# Fitting a nanobody to the immunity protein Imm1

The target was the immunity protein Imm1 from Pseudonocardiaceae, possibly a single domain of it, and the binder was a 113-residue nanobody. Every structure and every verdict on binding here came from computation, not measurement.

Target sequence: MVALRAWYDPDNDDEPIIVGTTADVDTFLDRLQADRAAMQVPPLMQLSRRDAEGWAVLHIGVNTDRGVLAHTDATGSFVTTNGTATDQPLTYDYMGHVREVPGNAEVPLDDVRRAVHEFVITNGARPTSVEWQPDEV

Starting nanobody: DVQLQASGGGSVQAGGSLRLSCVASQNIYRSPLMGWYRQVPGSQRERVALINYDDTDYAGSVEGRFTISRDNAKNSIYLQMNNLKPEDSAVYYCRALPFSRYWGQGTQVTVSS

Folding the sequences together gives this model.
């Protein structure tokens, strides 16, 4: 059974929520999208996996009709790209901490959801349905 | 952005130990994915260790000798380096992932034969 750990709510952050299905993760994505409407800065959450086969961490940001992903595992760290060149960062809120996100990292939210579903189904592989750029440069 | 300050470097002879510290400006519980990197002048930075909550991962060259740890009460992560070798000499940096753009000055580790 696939069991991912989800971390989001800064008011209730002592315990991860266990996510096993794409329906489970859609509940969290719907929550982020709803919370975005009341926030000045778009939110991020984390999904993580660790078992005998390996580990991976996915960070997910939702900004109205767009979002960002960052994927980290033993081989490296990557963030989404929409293919444009920019050096003007965007601001996201990760559990009360401001993160400066590359300005070209945002992709359509439908693409974010498909990629997150792929991460769940594959138990942590870097999704192939979006484009990536290195995060550790 | 999370501001990070690495310290604890120095000079030791081969076989010695050092403990590096990295203090964050904000609660690191809310920056759960953090890591240590190192760089020798003229080379690319190399990831040495990662920690995500309680999960850890290491570069093969340091596994069994280095240990990353987290102390949320002190807003710090640490790198315990045992059985040091001359090839471990480098500037060591800590980072909060993802999206961290600050490398800081790092802390120099020098291991002599």
């Amino acid at each position: 059974m696939v069991a991912l750990r989800a971390w989001y709510d800064p008011d209730n952050d002592d315990e991860p929520i266990i996510v096993g299905t794409t329906a489970d993760v859609d509940t969290f994505l719907d929550r982020l999208q709803a919370d975005r409407a009341a926030m000045q800065v778009p939110p991020l959450m984390q999904l993580s996996r660790r078992d005998a086969e390996g580990w991976a961490v996915l960070h997910i940001g939702v900004n109205t009709d767009r979002g960002v992903l960052a994927h980290t595992d033993a081989t490296g760290s990557f963030v989404t790209t929409n293919g444009t060149a920019t050096d003007q960062p965007l601001t996201y809120d990760y559990m009360g901490h401001v993160r400066e996100v590359p300005g070209n990292a945002e992709v359509p939210l439908d693409d974010v959801r498909r990629a997150v579903h792929e991460f769940v189904i594959t138990n942590g592989a870097r999704p192939t349905s979006v484009e990536w750029q290195p995060d550790e440069v | 952005d999370v501001q990070l300050q690495a310290s604890g470097g120095g000079s030791v002879q081969a076989g010695g130990s050092l403990r590096l510290s990295c203090v964050a400006s904000q609660n690191i519980y809310r920056s759960p994915l953090m890591g240590w990197y190192r760089q020798v002048p003229g080379s690319q930075r190399e990831r040495v260790a990662l920690i995500n909550y309680d999960d850890t991962d290491y570069a093969g060259s340091v596994e069994g000798r280095f240990t990353i740890s987290r102390d949320n009460a002190k807003n710090s992560i640490y790198l315990q380096m045992n059985n040091l070798k001359p090839e471990d000499s480098a500037v060591y940096y800590c980072r909060a992932l993802p999206f961290s753009r600050y490398w800081g000055q790092g802390t120099q580790v020098t291991v002599s034969s």

Residues are numbered sequentially along each chain, without an antibody numbering scheme. The starting design lay across the target's strands with all three binding loops engaged. CDR1 reached the target's Asp13, Tyr94 and His97, while CDR2 met its Arg5, Trp7, Arg50 and Trp55. In CDR3, Pro98 rested against the target's His59 and Ala70, and Phe99 lay on a nonpolar patch that included Leu44, Val79 and Val101.

Each variant changed the nanobody and was compared with the best design so far.

## 1. Positions 98 and 99

Asparagine in place of Pro98 and serine in place of Phe99 were predicted to be strongly deleterious. The original CDR3 pair had covered the target's His59 and the nonpolar patch, whereas the replacements only grazed its Val98 to Glu100 stretch. Small polar side chains probably could not bury that greasy surface.

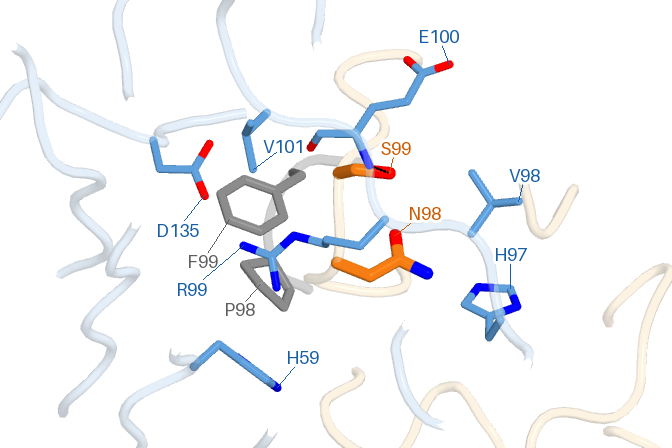
Asn98 and Ser99 near the target's His59, Arg99 and Val101, with old side chains in gray, new ones in orange and target residues in blue. Dashes in these pictures mark polar contacts in a single prediction; some don't hold up in repeat predictions, and the text doesn't count them.

## 2. Positions 53 and 55

With alanine in place of Tyr53 and glutamine in place of Asp55, the prediction was neutral. Even alanine still touched the target's Trp7. Gln55 gave up the salt bridge to the target's Arg5, but the binder's Asp54 formed one with Arg50, perhaps compensating.

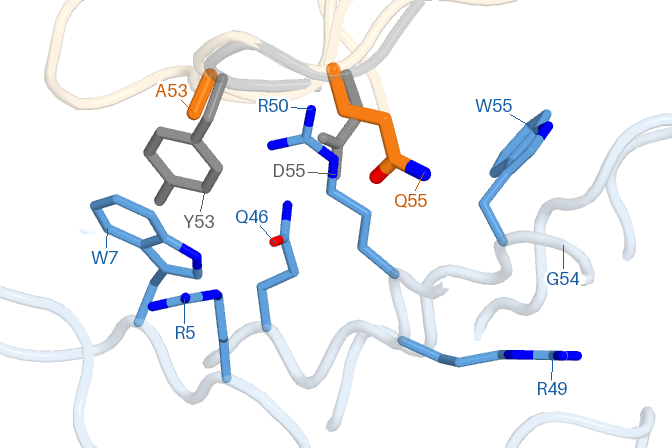
Ala53 and Gln55 with the target's Arg5, Trp7, Arg50 and Trp55.

## 3. Positions 29 and 30

Proline in place of Tyr29, together with lysine in place of Arg30, was predicted to be beneficial. Pro29 leaned on the target's His97 instead of bonding to the backbone of Asp13 and Asp14. Lys30 made only glancing contact, losing arginine's bonds to the target's Pro10 and Met95 backbone. These contacts do not explain the gain, though proline may have stiffened CDR1. Both mutations were carried forward.

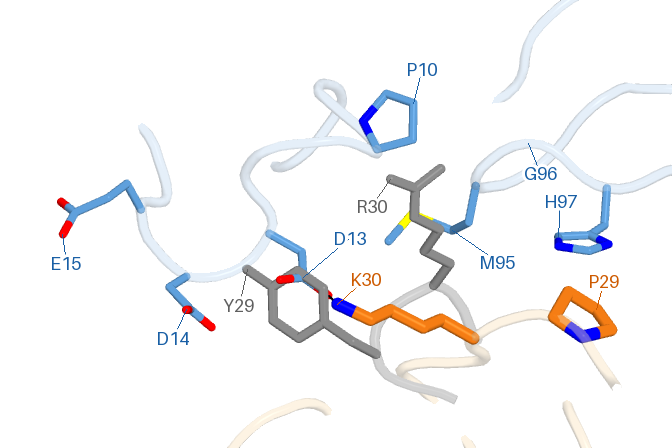
Pro29 and Lys30 with the target's Asp13, Asp14, Met95 and His97.

## 4. Positions 29 and 50

Threonine in place of Pro29 and proline in place of Leu50 made a variant predicted to be deleterious. Thr29 had no lasting contact where proline had met the target's His97. Pro50 still touched the target's Trp55, but proline lacks a backbone NH and may have strained the start of CDR2. Either change could have been responsible.

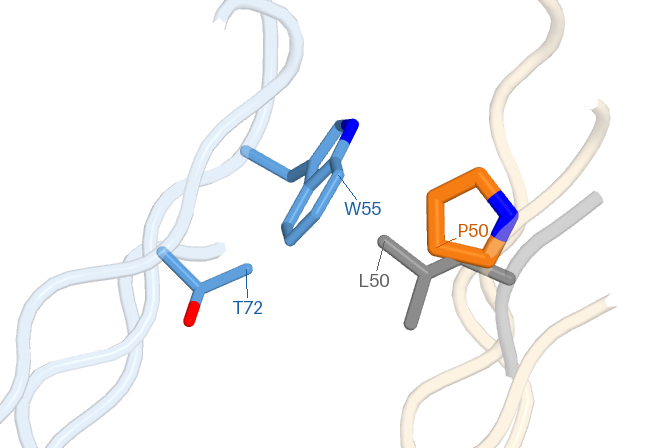
Pro50 with the target's Trp55 and Thr72.

## 5. Positions 97 and 98

The predicted effect of aspartate in place of Leu97 and asparagine in place of Pro98 was deleterious. Both positions lost their backbone hydrogen bonds to the target's Arg99. Asn98 bonded to the target's His59 but abandoned proline's packing on Ala70 and Tyr94, and the nanobody shifted. A new polar bond apparently did not make up for the lost fit.

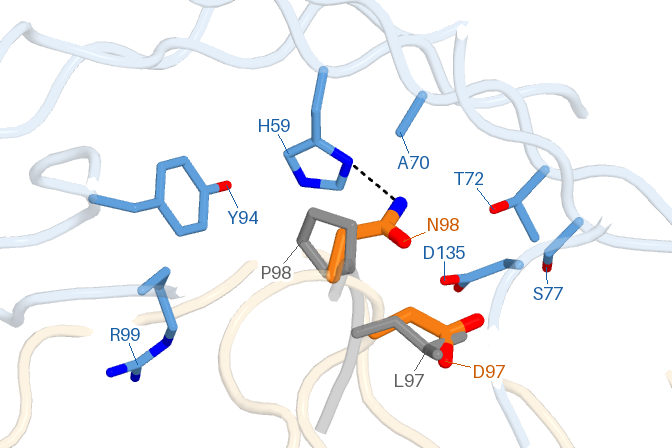
Asp97 and Asn98 with the target's His59, Ala70, Tyr94 and Arg99.

## 6. Positions 53 and 57

Arginine in place of Tyr53 and tyrosine in place of Asp57 were predicted to be neutral. Arg53 stayed against the target's Trp7 and added a salt bridge to Asp14. Tyr57 lay against the target's Arg50 and Trp55 but lost aspartate's hydrogen bond to the latter. Gains and losses may have cancelled.

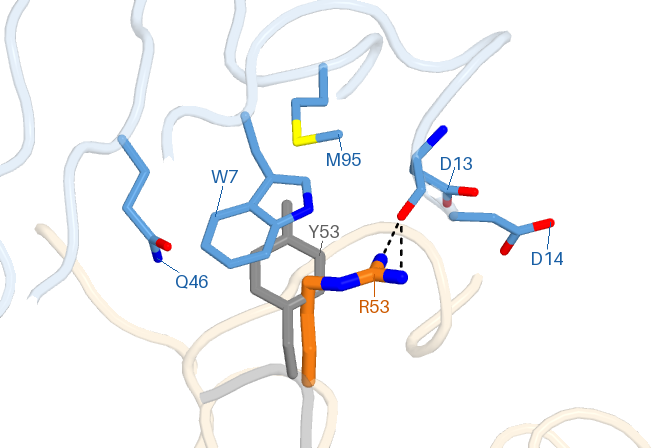
Arg53 with the target's Trp7, Asp13 and Asp14.

## 7. Positions 50 and 98

Serine in place of Leu50, paired with asparagine in place of Pro98, was predicted to be severely deleterious. Serine hardly reached the target's Trp55, whose broad ring suits a nonpolar partner. Asn98 bonded to the target's His59, Thr72 and Asp135 but lost the backbone bond to Arg99. Reduced cover of the tryptophan and a looser CDR3 were both plausible costs.

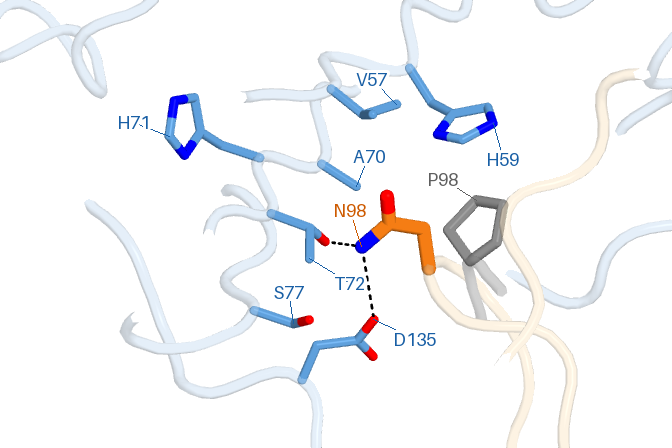
Asn98 with the target's His59, Ala70, Thr72 and Asp135.

## 8. Positions 32 and 99

A neutral result was predicted for phenylalanine in place of Pro32 and methionine in place of Phe99. Phe32 kept contact with the target's Tyr94 and traded Met95 for His97 and Arg99. Met99 covered less of the nonpolar patch, but held the target's Val79 and Val101 and the backbone bond to Asp135. This suggested that a nonpolar chain could stand in for the ring, at least alongside Phe32.

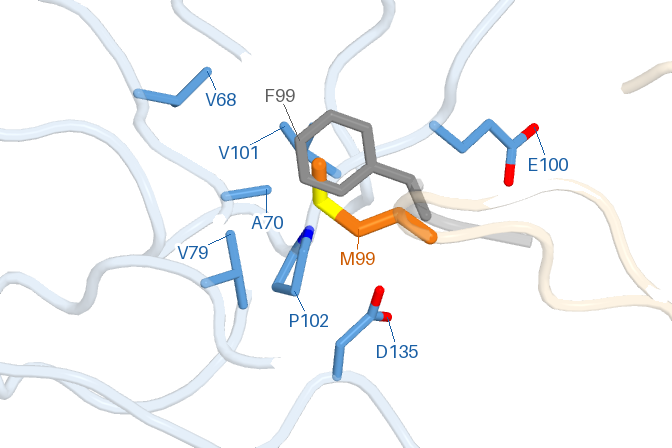
Met99 with the target's Val79, Val101, Pro102 and Asp135.

## 9. Positions 95 and 99

Histidine in place of Arg95 and glutamate in place of Phe99 were predicted to be deleterious. His95 lost arginine's faint contact with the target's acidic tail. Glu99 bonded to the backbone of the target's Glu100, but left the nonpolar patch and brought two negative charges together, which seemed the likelier cost.

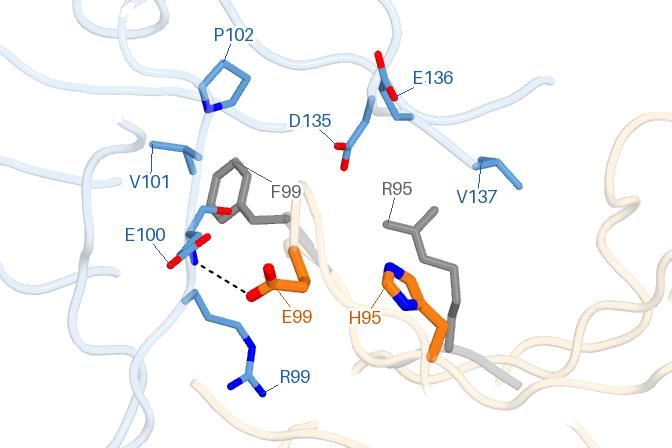
His95 and Glu99 with the target's Glu100, Val101, Asp135 and Glu136.

## 10. Positions 52 and 53

For glycine in place of Asn52 and leucine in place of Tyr53, the prediction was strongly deleterious. Leu53 still met the target's Trp7, but Gly52 lost asparagine's hydrogen bond to Gln46 and its packing on Val57. Since position 53 had tolerated very different residues, suspicion fell on glycine, which may have left a gap or loosened CDR2.

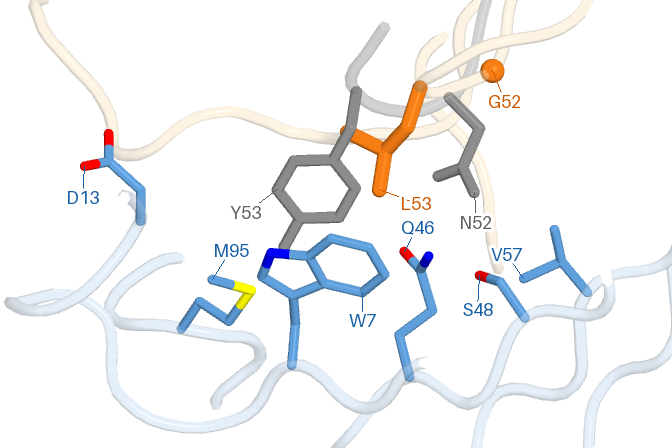
Gly52 and Leu53 with the target's Trp7, Gln46 and Val57.

## 11. Positions 53 and 56

Serine in place of Tyr53 and valine in place of Thr56 were predicted to be neutral. Contact between position 53 and the target's Trp7 survived again. Position 56 bonded to the target's Arg50 through its backbone, which valine could do as readily as threonine.

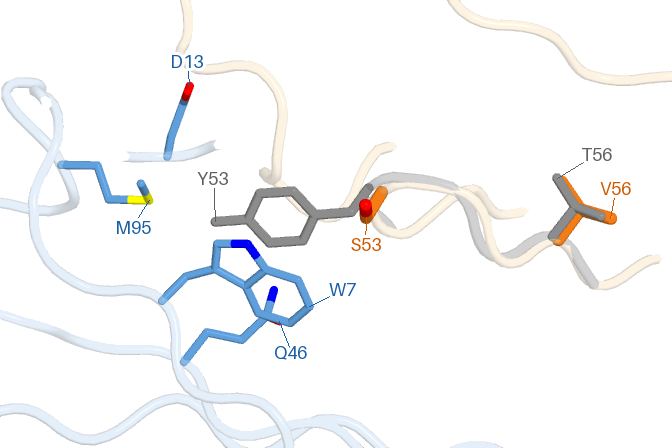
Ser53 and Val56, with the target's Trp7, Asp13, Gln46 and Met95 drawn.

## 12. Positions 57 and 97

Glutamate in place of Asp57, with glycine in place of Leu97, was predicted to be beneficial. Glu57 kept its hold on the target's Trp55 and added a salt bridge to Arg50, plausibly thanks to its extra carbon of reach. Gly97 lost the backbone bond to the target's Arg99. The salt bridge was the clearer explanation, though it was not tested alone. Both mutations were kept.

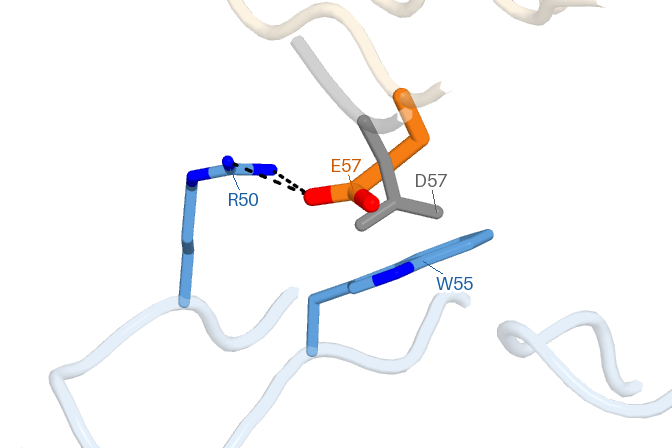
Glu57 with the target's Arg50 and Trp55.

## 13. Positions 50 and 99

The variant with isoleucine in place of Leu50 and tyrosine in place of Phe99 was predicted to be strongly deleterious. Ile50 still lay against the target's Trp55. Tyr99 covered much of the same patch but lost the target's Val68 and the backbone bond to Asp135. A hydroxyl may fit poorly there, or isoleucine's branching may have disturbed CDR2, but the contacts did not account for so large a drop.

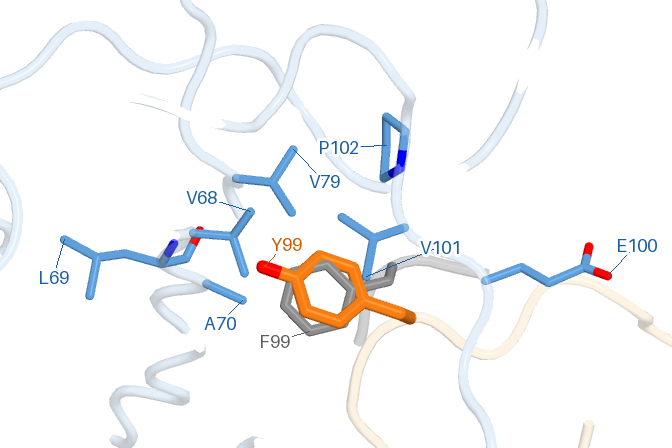
Tyr99 with the target's Val68, Ala70, Val79 and Val101.

## 14. Positions 32 and 55

Leucine in place of Pro32 and glutamate in place of Asp55 gave a variant predicted to be beneficial. Leu32 settled against the target's Tyr94, which proline had by then only brushed, while Glu55 preserved the contacts with Arg5 and Arg50. The binder's Asp1 also moved away from the target's like-charged Glu100 and paired with Arg99. Snugger packing and better charge pairing may both have helped. This became the best design so far.

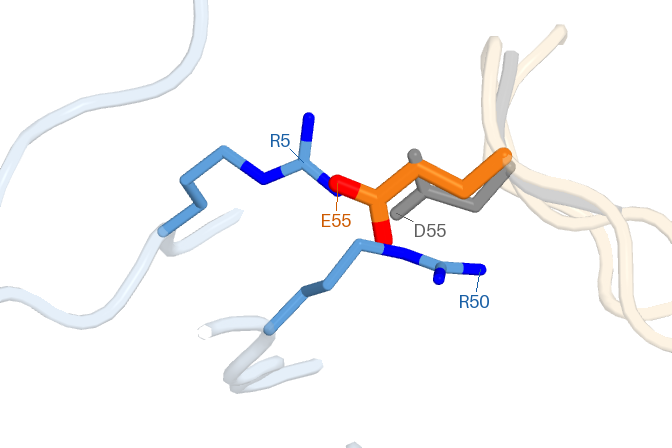
Glu55 with the target's Arg5 and Arg50.

## 15. Positions 31 and 98

Tryptophan in place of Ser31 and glutamine in place of Pro98 were predicted to be heavily deleterious. Trp31 touched more of the target but lost serine's hydrogen bonds to Asp13 and Tyr94, and its bulk may have displaced CDR1. Gln98 bonded to the target's Thr72 and Asp135 but, like asparagine earlier, lost the backbone bond to Arg99.

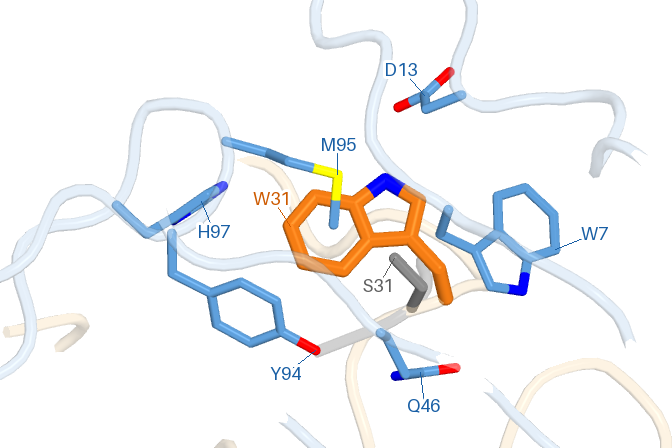
Trp31 with the target's Trp7, Asp13, Gln46 and Tyr94.

## 16. Positions 54 and 55

With glycine in place of Asp54 and leucine in place of Glu55, the predicted effect was neutral. Both positions lost their salt bridges to the target's Arg5, while Leu55 lay against Arg50 and Trp55. Those bridges were apparently dispensable, or the packing replaced them. The binder's Asn52 also lost its bond to the target's Gln46, so that bond alone was unlikely to explain variant 10.

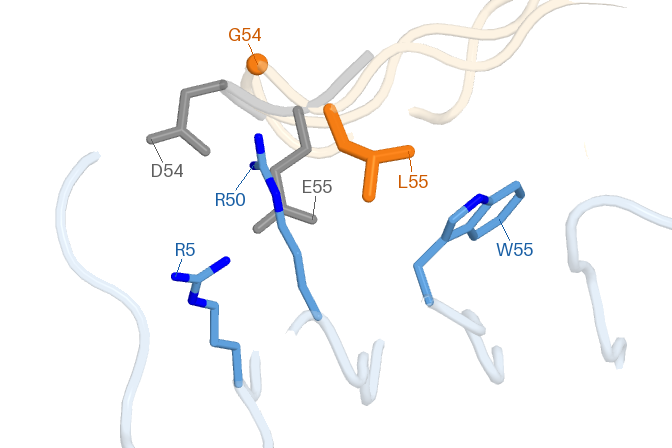
Gly54 and Leu55 with the target's Arg5, Arg50 and Trp55.

## 17. Positions 31 and 53

Glycine in place of Ser31 and histidine in place of Tyr53 were predicted to be neutral. Gly31 lost serine's bonds to the target's Asp13 and Tyr94 but bonded through its backbone to Gln46 and His59. His53 kept the target's Trp7 and let go of Asp14. Small size may therefore have mattered more at position 31 than the hydroxyl did.

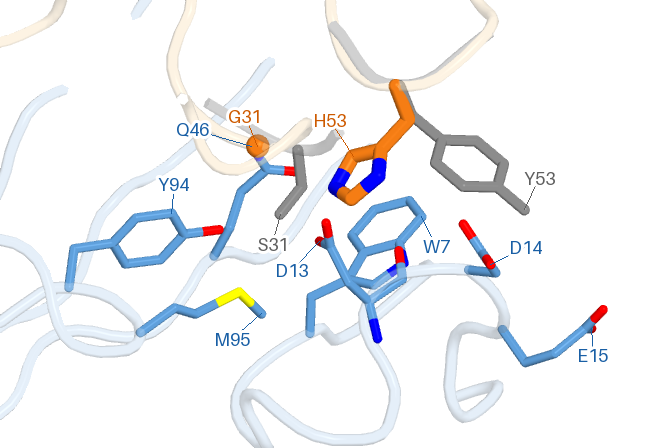
Gly31 and His53 with the target's Trp7, Asp14, Gln46 and Tyr94.

## The final design

Variant 14 was the overall best, carrying Pro29, Lys30, Leu32, Glu55, Glu57 and Gly97. It was predicted to be far better than the starting design, with a confidently modelled interface.

Final nanobody: DVQLQASGGGSVQAGGSLRLSCVASQNIPKSLLMGWYRQVPGSQRERVALINYDETEYAGSVEGRFTISRDNAKNSIYLQMNNLKPEDSAVYYCRAGPFSRYWGQGTQVTVSS

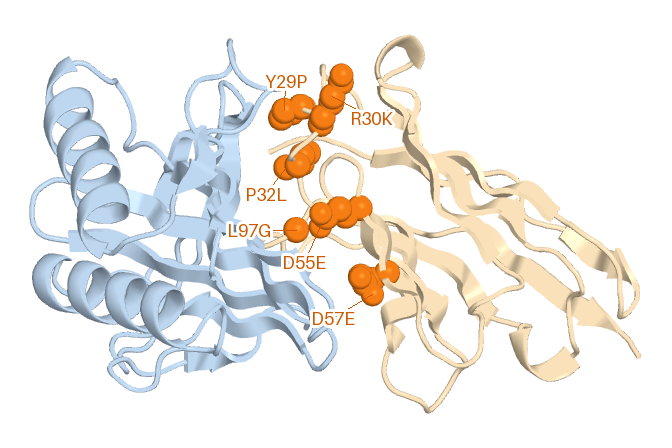
The final complex, with the target in pale blue, the binder in pale orange and side chains that differ from the start as orange spheres.

## What Imm1 wants from a binder

Because mutations came in pairs, these preferences remain inferences. In CDR3, the predictions favored Pro98 against the target's His59 and Ala70, and phenylalanine or possibly methionine at position 99 on the patch around Val79 and Val101. In CDR2, they favored Leu50 on the target's Trp55, asparagine at 52, and Glu57 reaching Arg50. In CDR1, they favored Pro29, a small residue at 31, and Leu32 against the target's Tyr94. Binder positions 53 to 56 were more forgiving.

The predictions argued against polar or charged groups at binder position 99, bulk at 31, glycine at 52, and replacing Leu50 or Pro98, even when the replacement made new hydrogen bonds.